Client: My target is a putative auto-transporter adhesin head GIN domain-containing protein from Pedobacter: MKTSIKTLFASALTAIVLTSSAFTTFAKDTTPVSASAAVKFNKVVVTGNAKVVLVQGNSESVTTNDELSANTTVQQKGYTLYINSTESSPATIYVNVKDLQRIDASNTAQVKTRGNFDLAVLQIFLKDGAKANVNAKVGSLYTDMKDQSDLKLSGSSAEHSLVRNDVSKLNLNDFVIAKL

My starting minibinder has 65 residues: QPPLTPAQEALLRIYFRHFVEFYKRKGGPRSEAYRQFREFVENNGGEQAIKFADLLIAEAEAQDQ

Here is the predicted structure of the unmutated complex.
Amino acid sequence: MKTSIKTLFASALTAIVLTSSAFTTFAKDTTPVSASAAVKFNKVVVTGNAKVVLVQGNSESVTTNDELSANTTVQQKGYTLYINSTESSPATIYVNVKDLQRIDASNTAQVKTRGNFDLAVLQIFLKDGAKANVNAKVGSLYTDMKDQSDLKLSGSSAEHSLVRNDVSKLNLNDFVIAKL
Amino acid sequence: QPPLTPAQEALLRIYFRHFVEFYKRKGGPRSEAYRQFREFVENNGGEQAIKFADLLIAEAEAQDQ
């Protein structure tokens, strides 16, 4: 039966992440998005039908080109930024992050990167109908795809651990494993 | 907390190596890589993972001498 090396990595990595995130379910009043710098974060969780663009920068910030309604929340707990939207036509939320370490997307969330990310490690967790388009150079990349999630990867990684089901969509056409 | 499995230890060694290589490529001191790896484990792991990370850092610091 399939207890692959990738499954063992996923279990070990999931255990580390799940333990550290147990506290993050605390709900808090929404904070309006502003142009001011946010407190340091390195993990982004996107839910509902939120639409997020990630940009690597020298500081953390969250901005938008439009007004956010009461149906959109942006909240930070610890080092994790939580973005949810139930808007019929969600505004794009732009997130500057210095060291992106984890992306979680679920429901029908859409996440994409803009520009070049250069990272030591990155974890990508997709489920439901979430869609991600990620361009990055990564030392160790971990990808876990469930349900009918959809991922396009571009760039490179020295190592890529991948766990996915048969119905998820994965596009690696512009992605290279580059041992260095 | 339960002790780390060999797979979990292997993963932490892989992550440690990539943090060291990343910060070396950026021209920073090894101590910066150790600090960033430690912070990563603090934020994503439990007590046993933190203890193992400290062991890895101590071994590497001994070799830096």

What does the site look like?

Consultant: Structures and binding effects alike are evaluated in silico, not measured. Two binder helices lie against a site made largely of strands. The target offers a nonpolar stretch, Leu119, Ala120 and Val121, along with charged residues such as Asp118, Glu159 and Lys40. Each mutant is compared with its parent, the best design so far.

Client: How would you classify K26T+N43V?

Consultant: Affinity-reducing, by prediction. On binder helix 1, Lys26 forms a salt bridge with target Asp118, which the short, neutral Thr26 hardly reaches. On helix 2, Val43 keeps Asn43's contact with target Tyr79 and adds Lys43. The lost bridge may be responsible, but two residues change and the binder shifts.

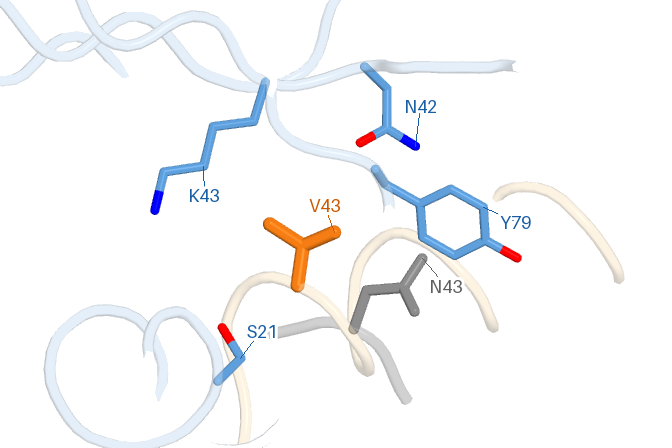
N43V, old side chain gray and new orange, with target Lys43 and Tyr79 in blue. The close-ups each come from a single predicted structure, whose polar contacts are dashed; some don't hold up in repeat predictions, and the text doesn't count them.

Client: Does R25E retain, exceed or fall short of the parent's binding?

Consultant: It is predicted to fall short. Binder Arg25 pairs with target Asp118, despite the positive Lys137 nearby. The mutant cannot be placed reliably, so repulsion between Glu25 and Asp118 is only an inference.

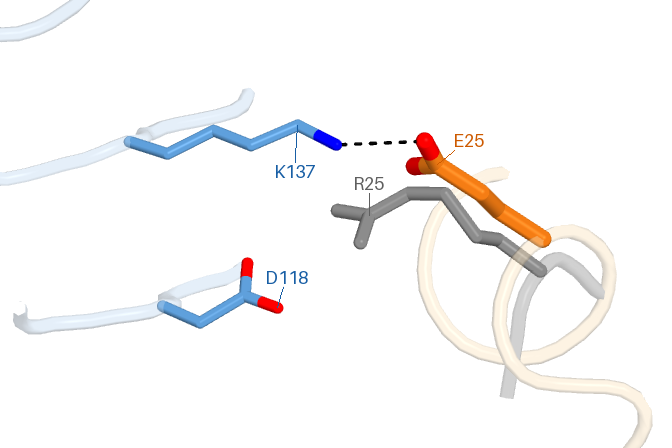
R25E beside target Asp118 and Lys137.

Client: Is H18A a gain-of-affinity mutation?

Consultant: Yes, predicted affinity improves, and this becomes the parent. His18, on binder helix 1, touches target Gly139 and Ser140 and hydrogen-bonds to Glu159. Ala18 keeps only the Gly139 contact, and the binder repositions. Perhaps a small side chain lets the helix settle better against the target.

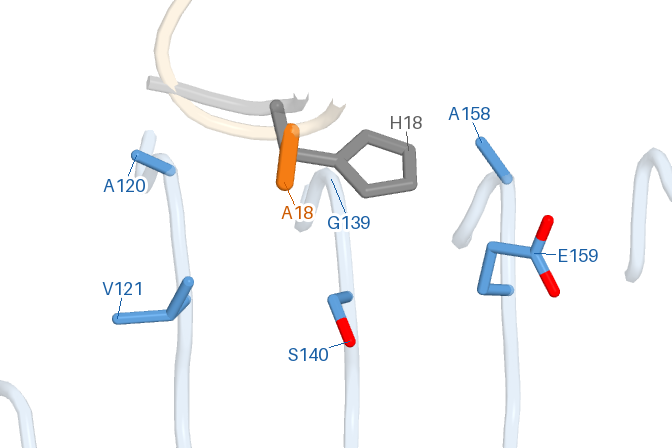
H18A with target Gly139, Ser140 and Glu159.

Client: Is A18Q+F22N enhancing, reducing or neutral?

Consultant: Strongly affinity-reducing in the predictions, with no dependable binding geometry. Glutamine puts bulk back beside target Gly139, while asparagine replaces the binder ring lying on target Asp118, Leu119 and Ala120. Either could hurt.

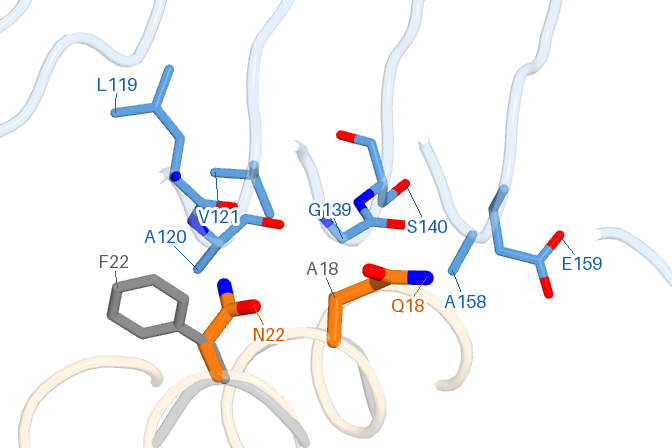
A18Q+F22N laid onto the parent's pose, near target Leu119, Ala120 and Gly139.

Client: How does K26G+F40I compare with the parent?

Consultant: Its computed binding falls far short, and its placement is uncertain. Glycine removes the charge that pairs with target Asp118 and tends to loosen helices. Isoleucine replaces Phe40, the helix 2 ring resting on target Gln101 and Val121. Their shares of the loss cannot be separated.

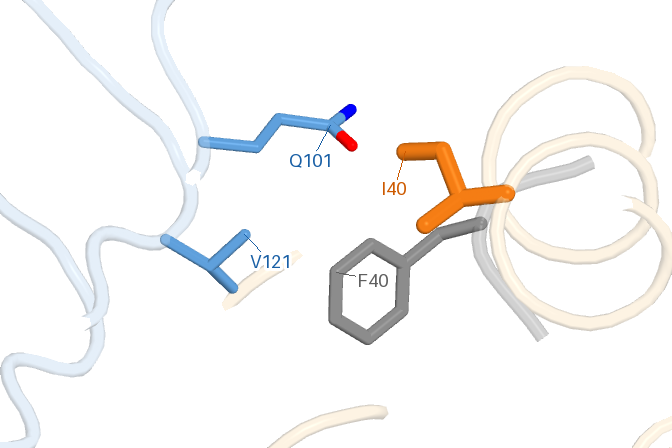
F40I laid onto the parent's pose, with target Gln101 and Val121.

Client: Does R25E+F40V gain affinity?

Consultant: No, predicted affinity drops sharply, and no trustworthy pose emerges. The charge facing target Asp118 is reversed, and the side chain against Gln101 and Val121 shrinks. R25E alone costs less, suggesting that losing binder Phe40 adds damage, although the parents differ.

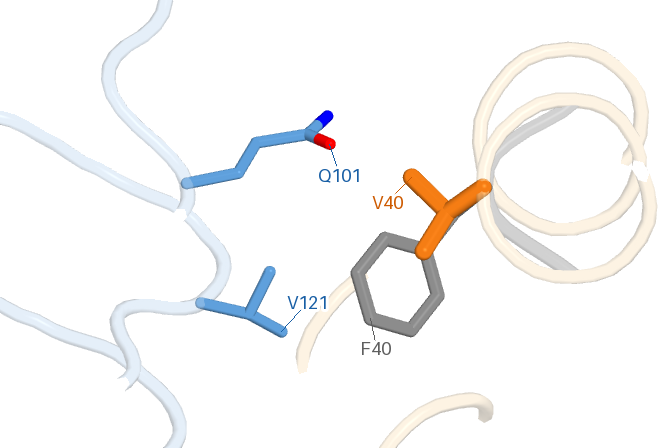
F40V superimposed on the parent's pose, with target Gln101 and Val121.

Client: Which class does F22Y belong in?

Consultant: Neutral, as modelled, so Phe22 stays. Binder Tyr22 covers the same target residues, Asp118, Leu119 and Ala120, and in a shifted pose adds a hydrogen bond to the Asp118 backbone. That bond may merely repay the cost of taking the hydroxyl out of water.

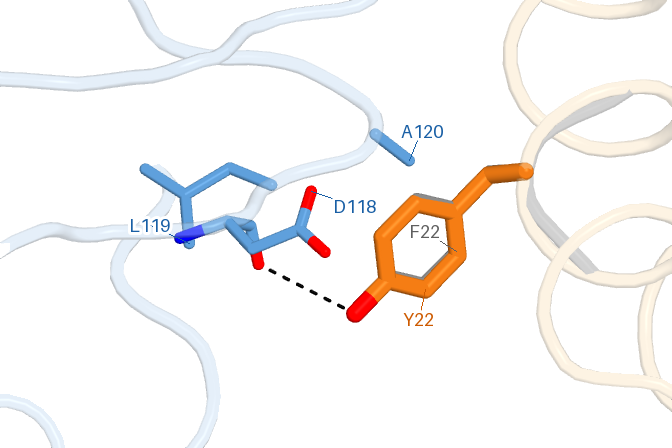
F22Y with target Asp118, Leu119 and Ala120, the parent laid onto the new pose.

Client: Where does F22H+E39N stand against the parent?

Consultant: It falls short in predicted binding. Binder His22 keeps Phe22's neighbours, but its ring is smaller and more polar. On helix 2, Asn39 loses Glu39's salt bridge to target Lys40, and the binder moves. Weaker packing, the missing charge or both could explain it.

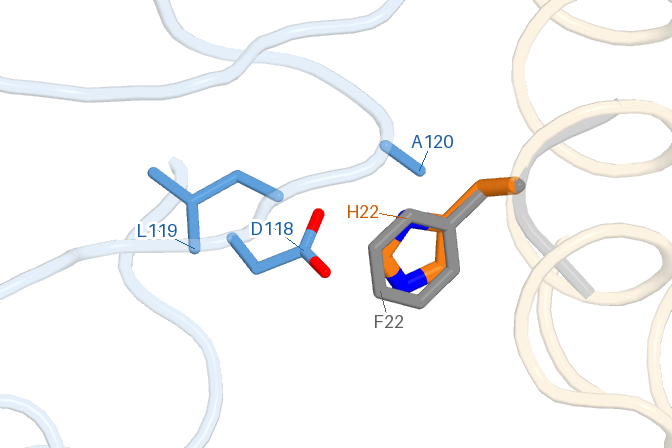
F22H with target Asp118, Leu119 and Ala120, the parent laid onto the new pose.

Client: Does I14S+F19Y raise affinity?

Consultant: Yes, predicted affinity improves greatly, making this the parent. On binder helix 1, Ile14 puts a nonpolar group against target Glu159, whereas Ser14 hydrogen-bonds to both Glu159 and Ser140. Tyr19 lies on target Ala120 and Val121 just as Phe19 does. The pose adjusts, and binder Leu11 meets target Tyr142. Serine's polar match is an appealing explanation, but neither mutation is tested alone.

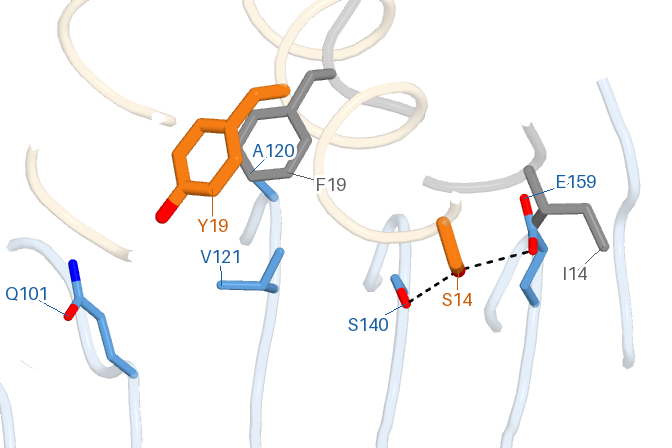
I14S+F19Y with target Ala120, Val121, Ser140 and Glu159.

Client: How would you classify F22W?

Consultant: Neutral, by prediction, so it is not kept. Binder Trp22 still rests on target Leu119 and Ala120 and now hydrogen-bonds to Asp118. The spot seems to accept a larger ring without rewarding it.

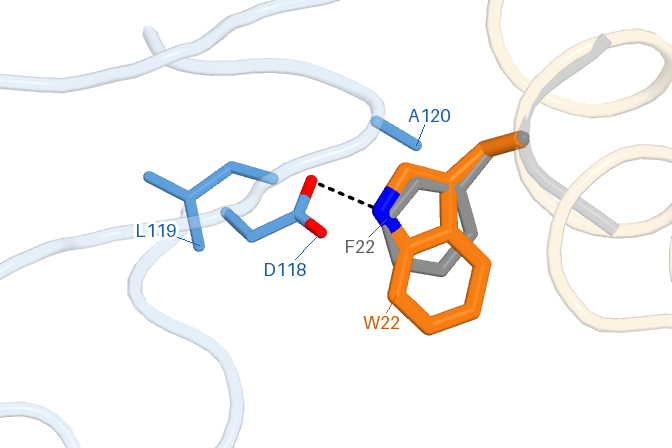
F22W beside target Asp118, Leu119 and Ala120.

Client: Does E21W match, beat or trail the parent?

Consultant: It matches the parent's computed binding, and Glu21 stays. That helix 1 residue touches only target Leu180, while Trp21 also reaches Lys137, Val138 and Gly139. The contacts don't explain why the wider coverage brings nothing.

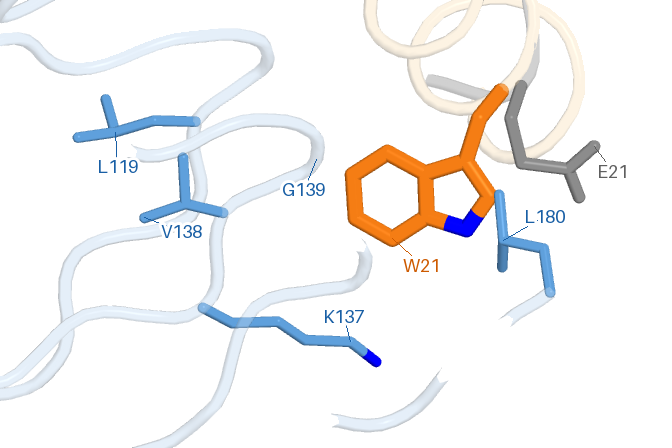
E21W with target Lys137, Val138, Gly139 and Leu180.

Client: Is R17W a gain-of-affinity mutation?

Consultant: No, predicted affinity is essentially unchanged, and the parent stands. Binder Arg17 forms a salt bridge with target Glu159, while Trp17 finds no lasting partner. The bridge appears dispensable here, possibly because binder Ser14 also engages Glu159.

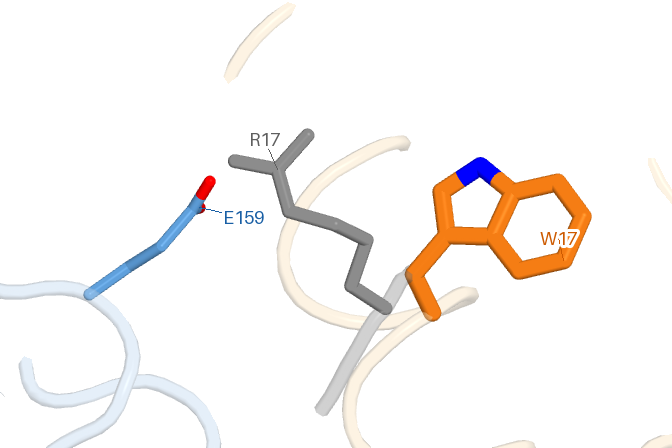
R17W with target Glu159.

Client: Is L11M+E39D enhancing, reducing or neutral?

Consultant: Neutral in the predictions, so neither carries forward. Binder Met11 keeps Leu11's contact with target Tyr142 and adds Phe9 and Ser161. Asp39, shorter than glutamate, loses the bridge to target Lys40. The effects may both be small, or may cancel.

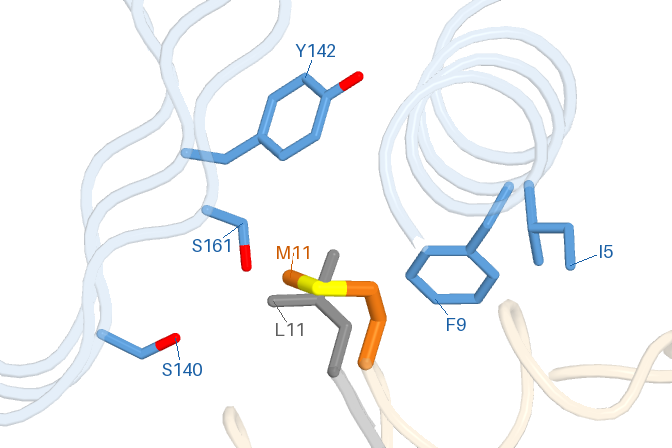
L11M with target Phe9, Tyr142 and Ser161.

Client: How does F40D measure up to the parent?

Consultant: Its predicted binding falls short. Binder Phe40 lies against target Gln101 and Val121, but Asp40 only grazes them, and the pose changes. A small, charged group is probably a poor cover for valine's nonpolar surface.

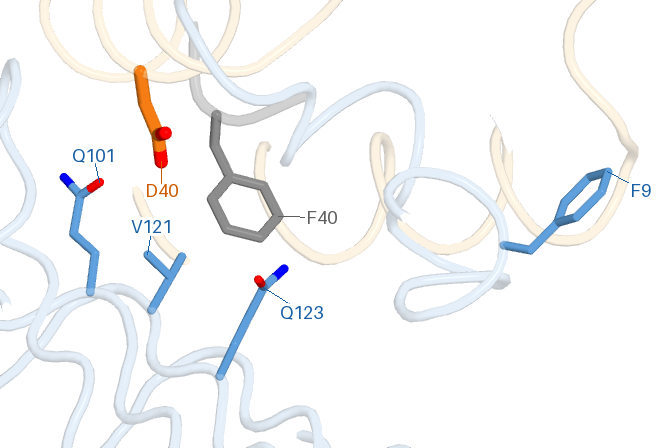
F40D with target Gln101, Val121 and Gln123.

Client: Does Y15F+G28H increase affinity?

Consultant: Yes, modelled affinity improves, and both mutations enter the parent. Binder Tyr15 touches target Phe9, Val121 and Ser140 and hydrogen-bonds to Gln123. Phe15 gives up that bond and Phe9, nestling against Val121, Gln123, Ser140 and Tyr142. Binder position 28, in a loop, has no persistent target contact either way. The ring may fit better without its hydroxyl, though an indirect effect of His28 remains possible.

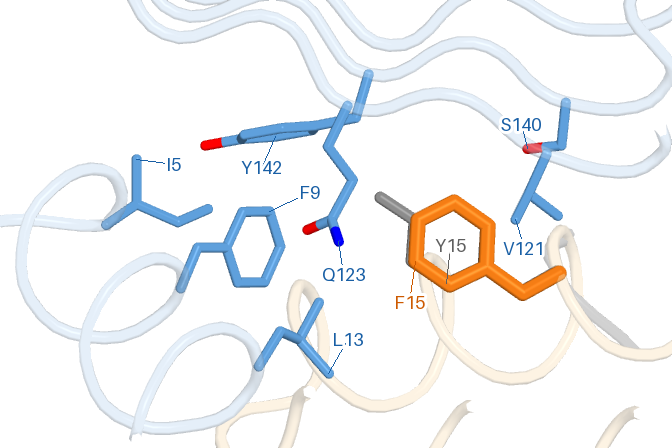
Y15F with target Val121, Gln123, Ser140 and Tyr142.

Client: Which class fits Q8E+F22Y?

Consultant: Neutral, as computed, leaving the parent in place. Binder Gln8 just brushes target Leu8 and Ala12, while Glu8 meets Ile5 in a shifted pose. Tyr22 keeps Phe22's partners, consistent with its earlier neutral result.

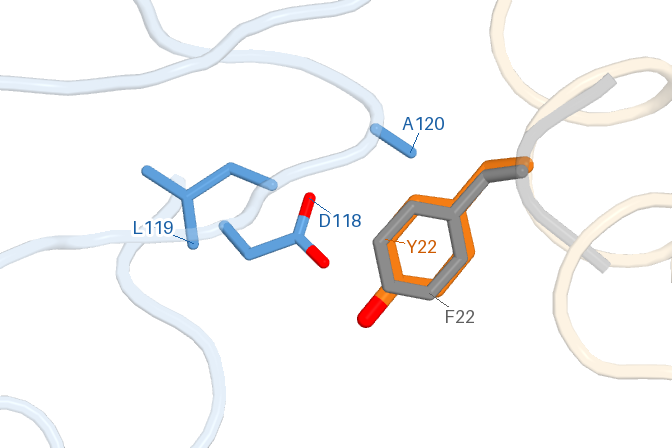
F22Y beside target Asp118, Leu119 and Ala120.

Client: Is N43E a gain in affinity?

Consultant: No, expected affinity stays about level, so Asn43 remains. Binder Glu43 keeps the contact with target Tyr79 and adds a salt bridge to Lys40 and a hydrogen bond to Asn42 as the binder shifts. Competition from water may limit what these are worth.

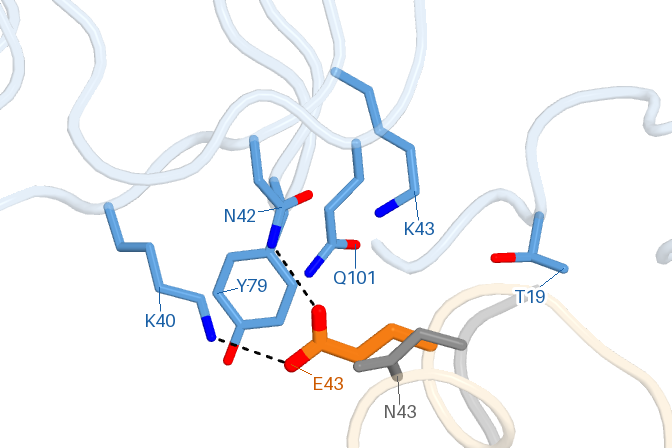
N43E with target Lys40, Asn42 and Tyr79.

Client: Which design ranks highest overall?

Consultant: The one carrying I14S+Y15F+H18A+F19Y+G28H, with a confidently modelled interface and far better predicted binding than the start: QPPLTPAQEALLRSFFRAYVEFYKRKGHPRSEAYRQFREFVENNGGEQAIKFADLLIAEAEAQDQ

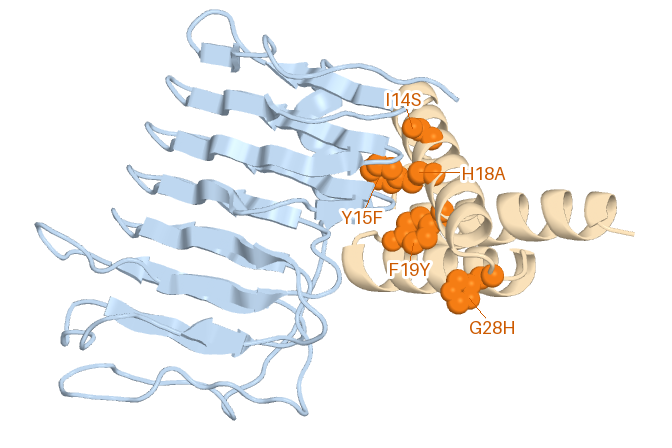
The whole complex, target pale blue and binder pale orange, with side chains that differ from the start as orange spheres.

Client: What does this target want from a binder?

Consultant: The predictions favor aromatic rings over the target's Leu119 to Val121 stretch, supplied by binder Phe15, Tyr19, Phe22 and Phe40. Position 22 takes phenylalanine, tyrosine or tryptophan about equally. Facing target Gly139, Ser140 and Glu159, they favor small residues: alanine at 18 and a hydrogen-bonding serine at 14. The support for Ser14, Phe15 and Tyr19 comes only from paired mutations. Near target Asp118, they favor positive charge from binder Arg25 and probably Lys26.

They argue against an acid at binder position 25 or 40. Double mutants that put a smaller polar residue at 22 or a branched aliphatic one at 40 also fare poorly. Extra contacts alone, as with Trp21 or Glu43, bring no predicted gain.